Biochemist: The target is nitrilotriacetate monooxygenase from Hyphomicrobiales, possibly one domain of it: MRDPEVHEDPSSAGIADTFKSAMRLFASGVTVITAGEGSGRRGVTASAVCSVTMDPPTLLVCVNRAGESYEAIREAGSFCVNLLGGEDEEAALCFAGQTGRRGVEQFTPFSWATLKTGAPVLEGALANLDCEISDRIDKGTHAVFFGTVRKVRVREGVPALVHFNRSFTSV

The starting binder is a nanobody: EVQLVESGGGLVQAGGSLRLSCVASGITIENLVLAWYRQPPGNERDWVATIANKGTYYADSVKGRFTVSRDNAKNTLYLQMNSLEPEDTATYYCWDYGYEIWGQGTLVTVSS

Structure prediction before any mutation:
């Protein structure tokens, strides 16, 4: 039996697939990005959150433009980044569409407050960063929302929920 | 390379049962978030069930009839489908949340 030593492997992963593979190795905190009010509130599980600057305190989030959360964030002009603790795997799954709940029904199993902007704030989360949108850049399938941080809440003694290499774990 | 390969589909009469399998290679499925989706003919892919560390979750249309499970020793995800109805006719796919990888699908046809 001959093993081909040199060939263009048609089954080899393309750059998009190898990019995904690499990004899965990038250990990240897990968040739920929430926006809107009342029956219009929406949320989405996301790990694409990054600190940008401290002057003024600013972060960014990347959100799929096809989802209802994109519209809720854009119309509200604000959003909350809810950083999940180790006990919050159900919230991560729920806002990733993995529990059967849709739209506003995704909020029902959890407790919510508000801080400054009116965006829903998850009670019991490791941290909440309540933001007003200062800019938006559309890039392919996603939008990057820049948020000026208006209020922060941090909970002591809570392990972080981390997504690494296809698994949730607590650290 | 990560692959998911579904099997167990076929033709079954209404009221019957099937068990679908999804064998994973290139990853260990223990503690992963894995799901079943289905695509009825001429329609979009719909979520069916999810298994995670702390629970299993089901679409309303299959709750009570379908059970998702995994066998870590065989690196295999299962979907037990009971009390099948013609509306369950679809190609069934397994899916990995973390890698967002789909299998190639297995066709289930439920006849009246």

Numbering each chain sequentially, what does the site look like?

Structural biologist: The structures and binding changes here are all computed predictions, not experimental observations. The target presents basic K20, R24 and R166, a strand from S167 to S170, a helix bearing E89, E90 and L93, and a loop around Q98.

The binder starts with CDR1 against target R166, S167, L93 and F168. Its framework residues Y37 and W47 and CDR2 residue T50 hydrogen-bond to target Q98, while CDR3 reaches target R24, A96, R166 and F168.

Biochemist: What does the binder mutation Y97→L in CDR3 do?

Structural biologist: Predicted affinity decreases. Binder Y97 rests against target A96 and F168, whereas the leucine variant cannot be placed reliably, so no new contacts explain the result. The starting design stays.

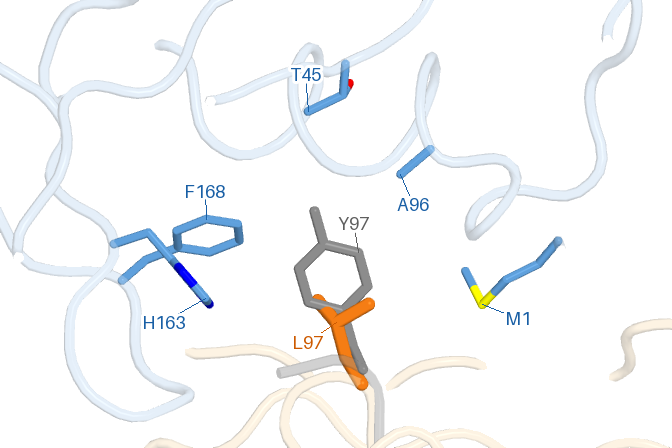
Y97→L, with the old side chain gray, the new one orange, and target residues including A96 and F168 blue. Throughout, dashed lines are the polar contacts of just the one model drawn; the discussion ignores those that don't recur across predictions.

Biochemist: And Y97→P, at the same position?

Structural biologist: Predicted affinity increases, making this the best design so far. Proline lies against target Q98 and the binder shifts. The backbone of binder N31 gains a hydrogen bond to target S167, binder T50 bonds to the backbone of target Q98, and binder A52 meets target E89. Binder I27 loses its packing against target R166, and the original bonds from binder Y37 and W47 to target Q98 go. Proline's restricted backbone may shape CDR3 for this arrangement.

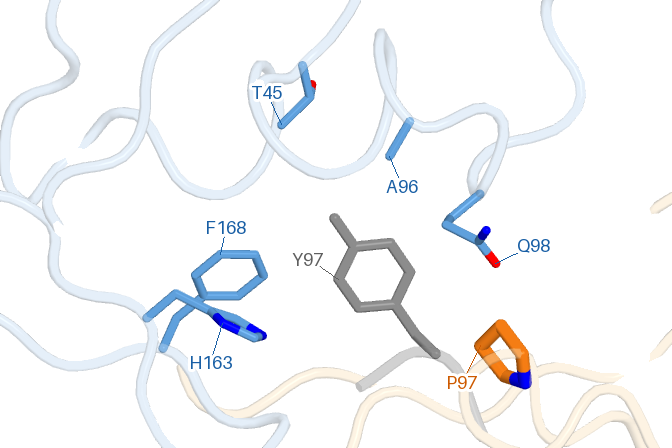
Y97→P, with target A96, Q98 and F168.

Biochemist: With P97 carried forward, what about Y57→E in CDR2 and G98→S in CDR3?

Structural biologist: That variant is far less likely to bind, by the model, and is dropped. Binder Y57 has been hydrogen-bonding to target E89 and lying against E90 and L93, while the backbone of binder G98 bonds to target R24. No dependable pose remains. A glutamate beside two target glutamates could be repelled, though the serine may contribute too.

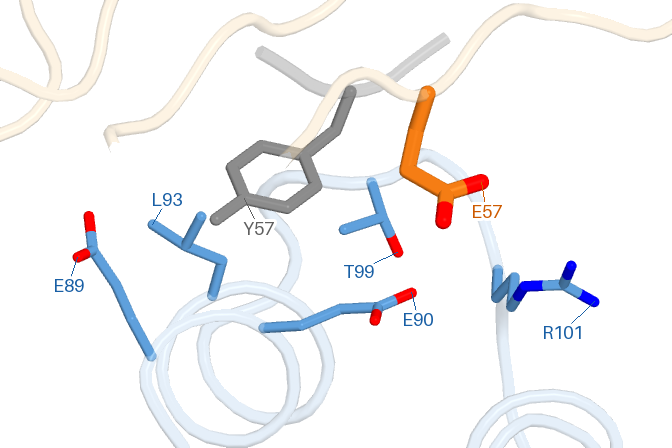
Y57→E, with target E89, E90 and L93.

Biochemist: How do N53→K in CDR2 and D96→I and P97→K in CDR3 fare?

Structural biologist: Predicted affinity decreases sharply. Beforehand, binder N53 bonds through its backbone to target E89 and through its side chain to the backbone of target F168. Binder D96 forms a salt bridge with target R166, and binder P97 touches target Q98. The variant's placement is uncertain. Removing an acid and adding lysines may suit this arginine-bearing site poorly, but no mutation is isolated.

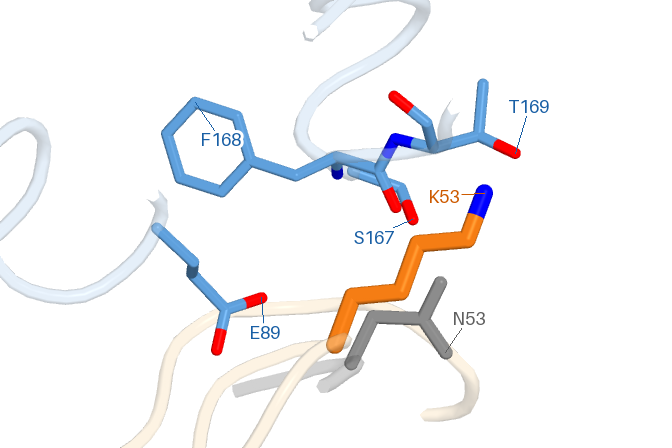
N53→K, with the variant laid onto the earlier design's pose beside target E89 and F168.

Biochemist: What about N31→T and L32→V in CDR1, with Y99→R in CDR3?

Structural biologist: By the model, binding becomes much less likely. In the best design so far, binder N31 makes its backbone bond to target S167, binder L32 leans on target R166, and binder Y99 grazes target R24 and R166. The variant has no trustworthy pose. An arginine near those target arginines is one plausible cause.

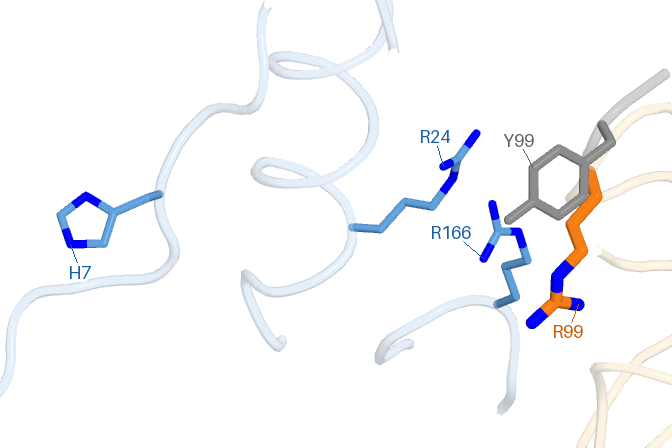
Y99→R, with target R24 and R166.

Biochemist: And L32→K, N53→L and Y57→F together?

Structural biologist: There is a large decrease in predicted affinity. Binder K32 only brushes target R166 and S167. Binder L53 keeps the backbone bond to target E89 and touches F168 and T169, but its side chain cannot hydrogen-bond. Binder F57 still covers target E90 and L93 but lacks the hydroxyl for E89.

The pose shifts, adding bonds from binder W95 to target Q98 and binder G98 to target R166, while binder N31 loses target S167 and binder K54 loses its packing on target E89 and bond to S170. The lost polar contacts may outweigh the gains.

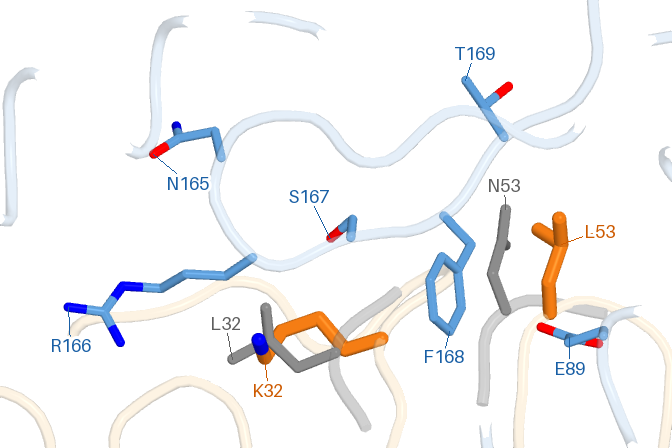
N53→L and L32→K, with target E89, R166, S167 and F168.

Biochemist: What happens with L32→F plus E100→S in CDR3?

Structural biologist: Predicted affinity decreases greatly. Binder L32 sits against target R166, and binder E100 has only a glancing contact with target R2. With no reliable pose for the variant, crowding by the phenylalanine ring is just a possibility.

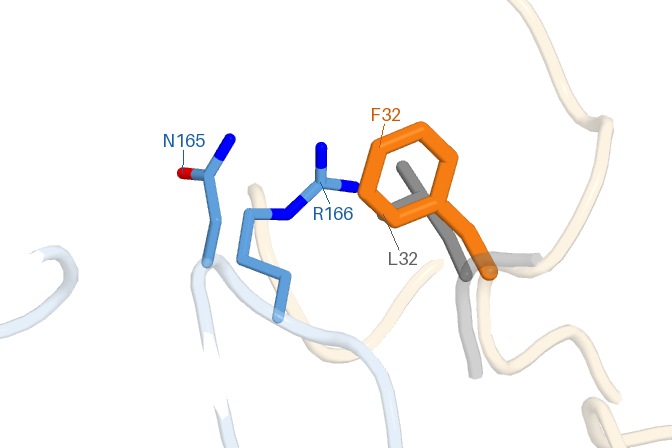
L32→F, with target N165 and R166.

Biochemist: And D96→W alone?

Structural biologist: The model makes this variant far less likely to bind. Tryptophan cannot reproduce the salt bridge from binder D96 to target R166, and no clear pose emerges. The lost charge, the added bulk or both are probably responsible.

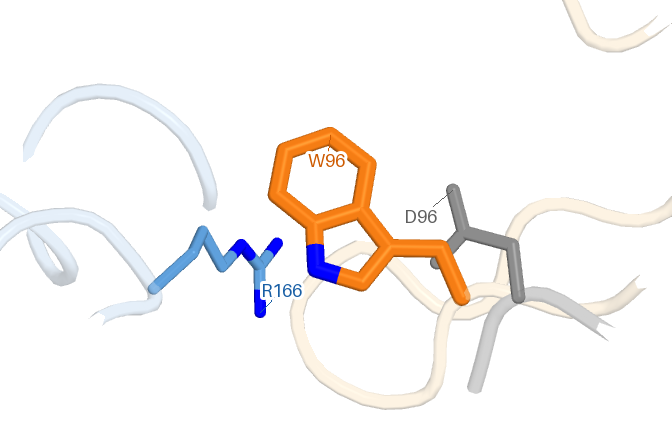
D96→W, with target R166.

Biochemist: What do I27→P in CDR1 and G98→D do?

Structural biologist: Predicted affinity increases, and both mutations join the best design so far. Binder I27 hardly reaches target R166, and proline there makes no lasting contact. Where binder G98 offered a backbone bond to target R24, aspartate nestles against target R24 and R166 and forms salt bridges with both. That charge pairing is the likelier explanation, though an effect of proline on CDR1 cannot be excluded.

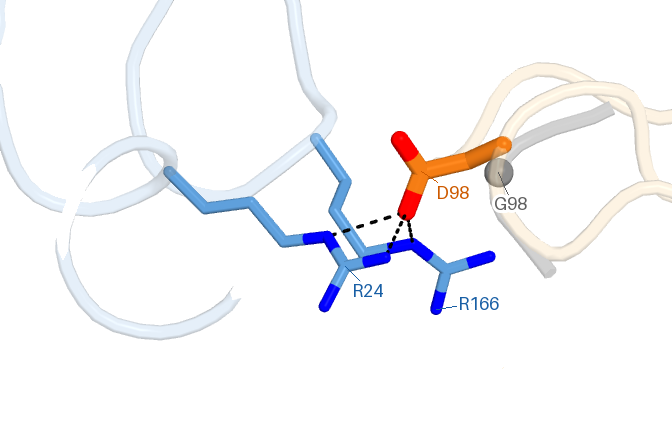
G98→D, with target R24 and R166.

Biochemist: From there, what about L32→F, D98→R and Y99→W?

Structural biologist: Binding is much less likely, by the model. Binder L32 has been contacting target R166, and binder D98 and Y99 both target R24 and R166. The variant cannot be positioned with confidence. Reversing the charge at binder position 98 plausibly turns attraction into repulsion, and the larger aromatic residues may add strain.

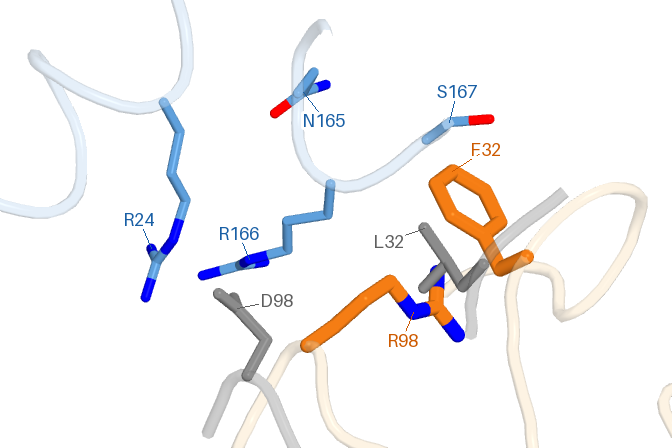
D98→R and L32→F, with target R24 and R166.

Biochemist: And Y57→F with D98→I?

Structural biologist: Predicted affinity decreases steeply. The binder gives up the hydroxyl that bonds to target E89 and the carboxylate that pairs with target R24 and R166, and its pose becomes uncertain. Either loss could matter.

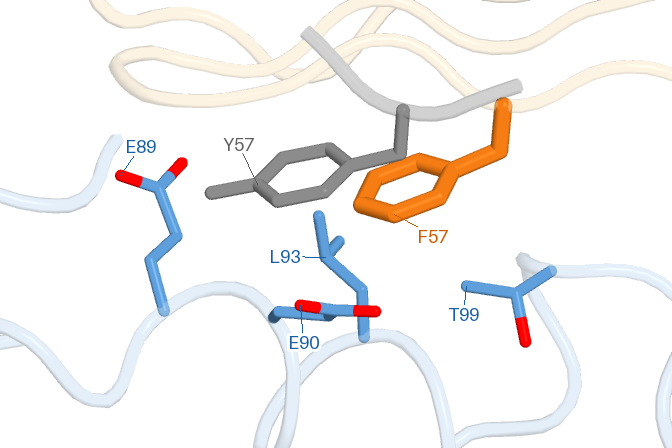
Y57→F, with target E89, E90 and L93.

Biochemist: What does P97→Y, restoring the starting residue, do?

Structural biologist: It decreases predicted affinity, so proline stays. Both residues lie against target Q98, so the contacts don't explain the difference. An effect on loop shape would fit.

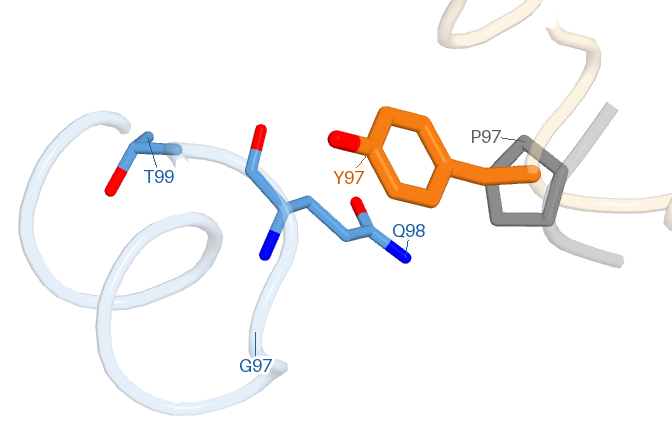
P97→Y, with target G97, Q98 and T99.

Biochemist: And P97→S?

Structural biologist: Here the decrease in predicted affinity is large. Serine only skims target Q98, although binder D60 gains a salt bridge to target R101 and binder Y99 a hydrogen bond to target R166. Proline may supply both packing and rigidity, with tyrosine keeping only the packing and serine little of either.

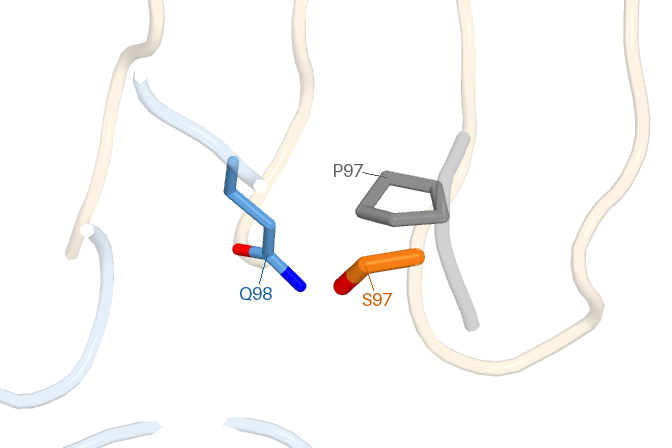
P97→S, with target Q98.

Biochemist: How does N31→L fare?

Structural biologist: It is far less likely to bind, by the model. The backbone bond to target S167 disappears, and leucine finds no steady partner. Binder L32 now touches target S167, but binder V33 loses target F168, binder W47 its bond to the backbone of target Q98, and binder D98 its packing against target R24. Leucine may displace the CDR1 backbone, with effects across the interface.

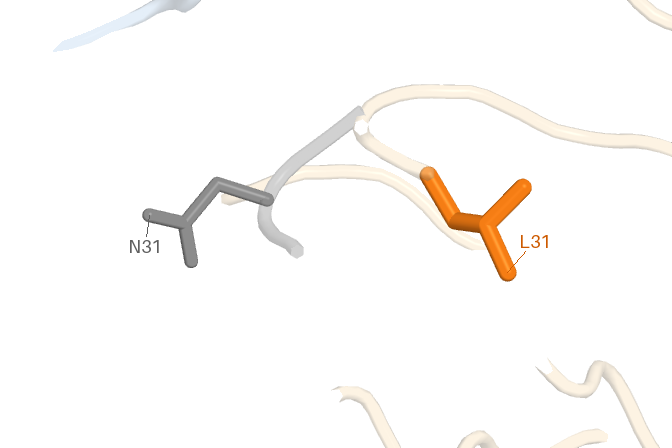
N31→L, with the old binder laid onto the new pose and no target residue close enough to be drawn.

Biochemist: What about A52→Y in CDR2?

Structural biologist: Predicted affinity decreases markedly. Alanine sits against target E89, and tyrosine reaches target L93 as well. However, the backbones of binder N53 and K54 lose their bonds to target E89, and binder W47 loses its bond to target Q98. The ring probably wedges CDR2 away from the helix.

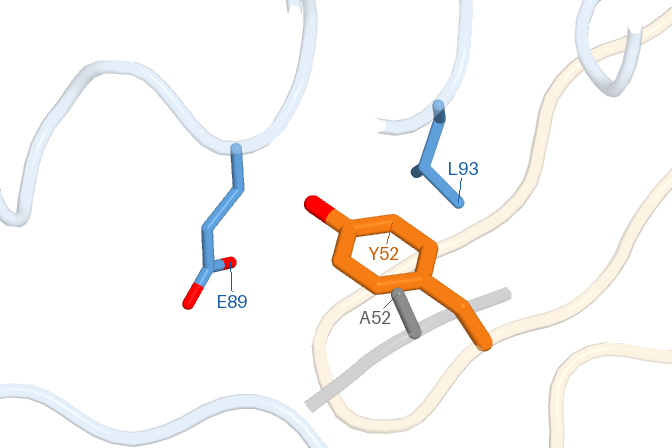
A52→Y, with target E89 and L93.

Biochemist: And N31→S with Y57→K?

Structural biologist: The model rates binding much less likely. Without a dependable pose, the fate of binder position 31's bond to target S167 is unknown. Lysine might seem suited to target E89 and E90, but it may poorly replace a ring that covers target E90 and L93. The serine's share cannot be separated.

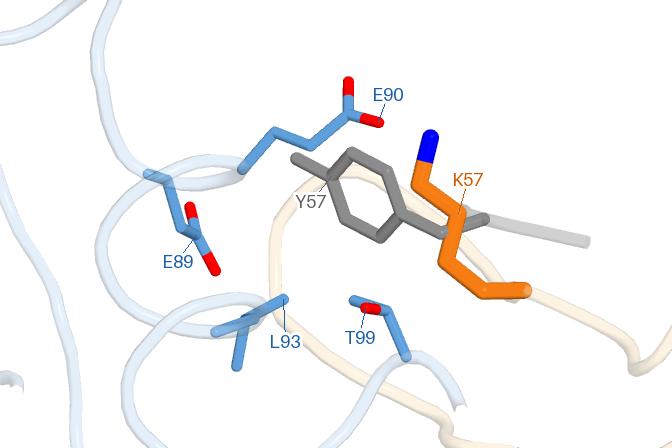
Y57→K, with target E89, E90 and L93.

Biochemist: What do N31→G, L32→M and Y99→G do?

Structural biologist: Together they increase predicted affinity and are carried forward. Binder G31 keeps the backbone bond to target S167, which needs no side chain, and binder M32 still lies against target R166. Binder G99 gives up tyrosine's packing on target R24 and R166, merely grazing K20 and R24. Meanwhile, binder E1 gains salt bridges to both target arginines, and binder K54 bonds to the backbone of target G86. Removing the ring may make room for binder E1, but no single mutation can take the credit.

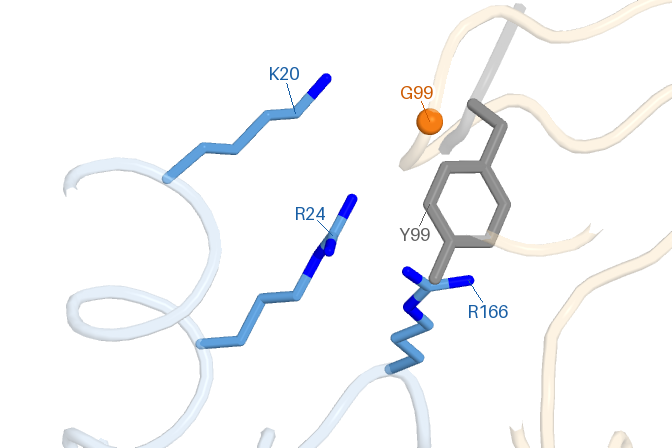
Y99→G, with target K20, R24 and R166.

Biochemist: And N53→F with K54→H in CDR2?

Structural biologist: Predicted affinity decreases substantially, so neither is kept. Binder N53 has been bonding to target E89 and F168, and binder K54 to target G86, E89 and S170. The variant has no reliable placement. Phenylalanine's side chain cannot hydrogen-bond and histidine lacks lysine's reach, so this network probably suffers.

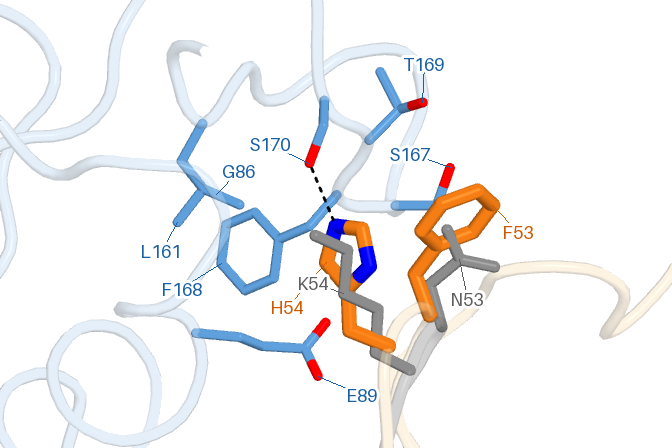
K54→H and N53→F, with target G86, E89, F168 and S170.

Biochemist: Which design comes out best overall?

Structural biologist: The one carrying I27→P, N31→G, L32→M, Y97→P, G98→D and Y99→G: EVQLVESGGGLVQAGGSLRLSCVASGPTIEGMVLAWYRQPPGNERDWVATIANKGTYYADSVKGRFTVSRDNAKNTLYLQMNSLEPEDTATYYCWDPDGEIWGQGTLVTVSS

Its predicted affinity is far above the starting design's, with moderate confidence in the modelled interface.

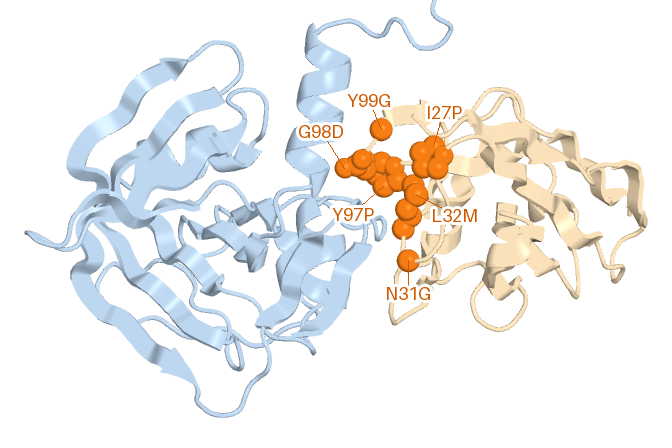
The whole final complex, with the target pale blue, the binder pale orange, and side chains that differ from the start as orange spheres.

Biochemist: So what does this target want from a binder?

Structural biologist: The predictions favor acids facing the target's arginines: binder D96 at R166, and binder D98 and E1 at both R24 and R166, although E1 also lies near the like-charged target D17. They prefer proline at binder position 97, against target Q98.

In CDR2 they favor a small A52, hydrogen-bonding N53 and K54, and Y57 with both ring and hydroxyl, all gathered around target E89. In CDR1, glycine or asparagine at 31 preserves the backbone bond to target S167, and methionine or leucine at 32 fits against target R166. Binder V33 covers target L93 and F168, and binder W47 and T50 hold the backbone of target Q98, though no variant tests these positions.

The predictions disfavor bulky replacements at binder positions 31, 52 and 96. Less certainly, because those mutations come in combinations, they also disfavor positive charge near the target's arginines and removing CDR2's hydrogen-bonding groups.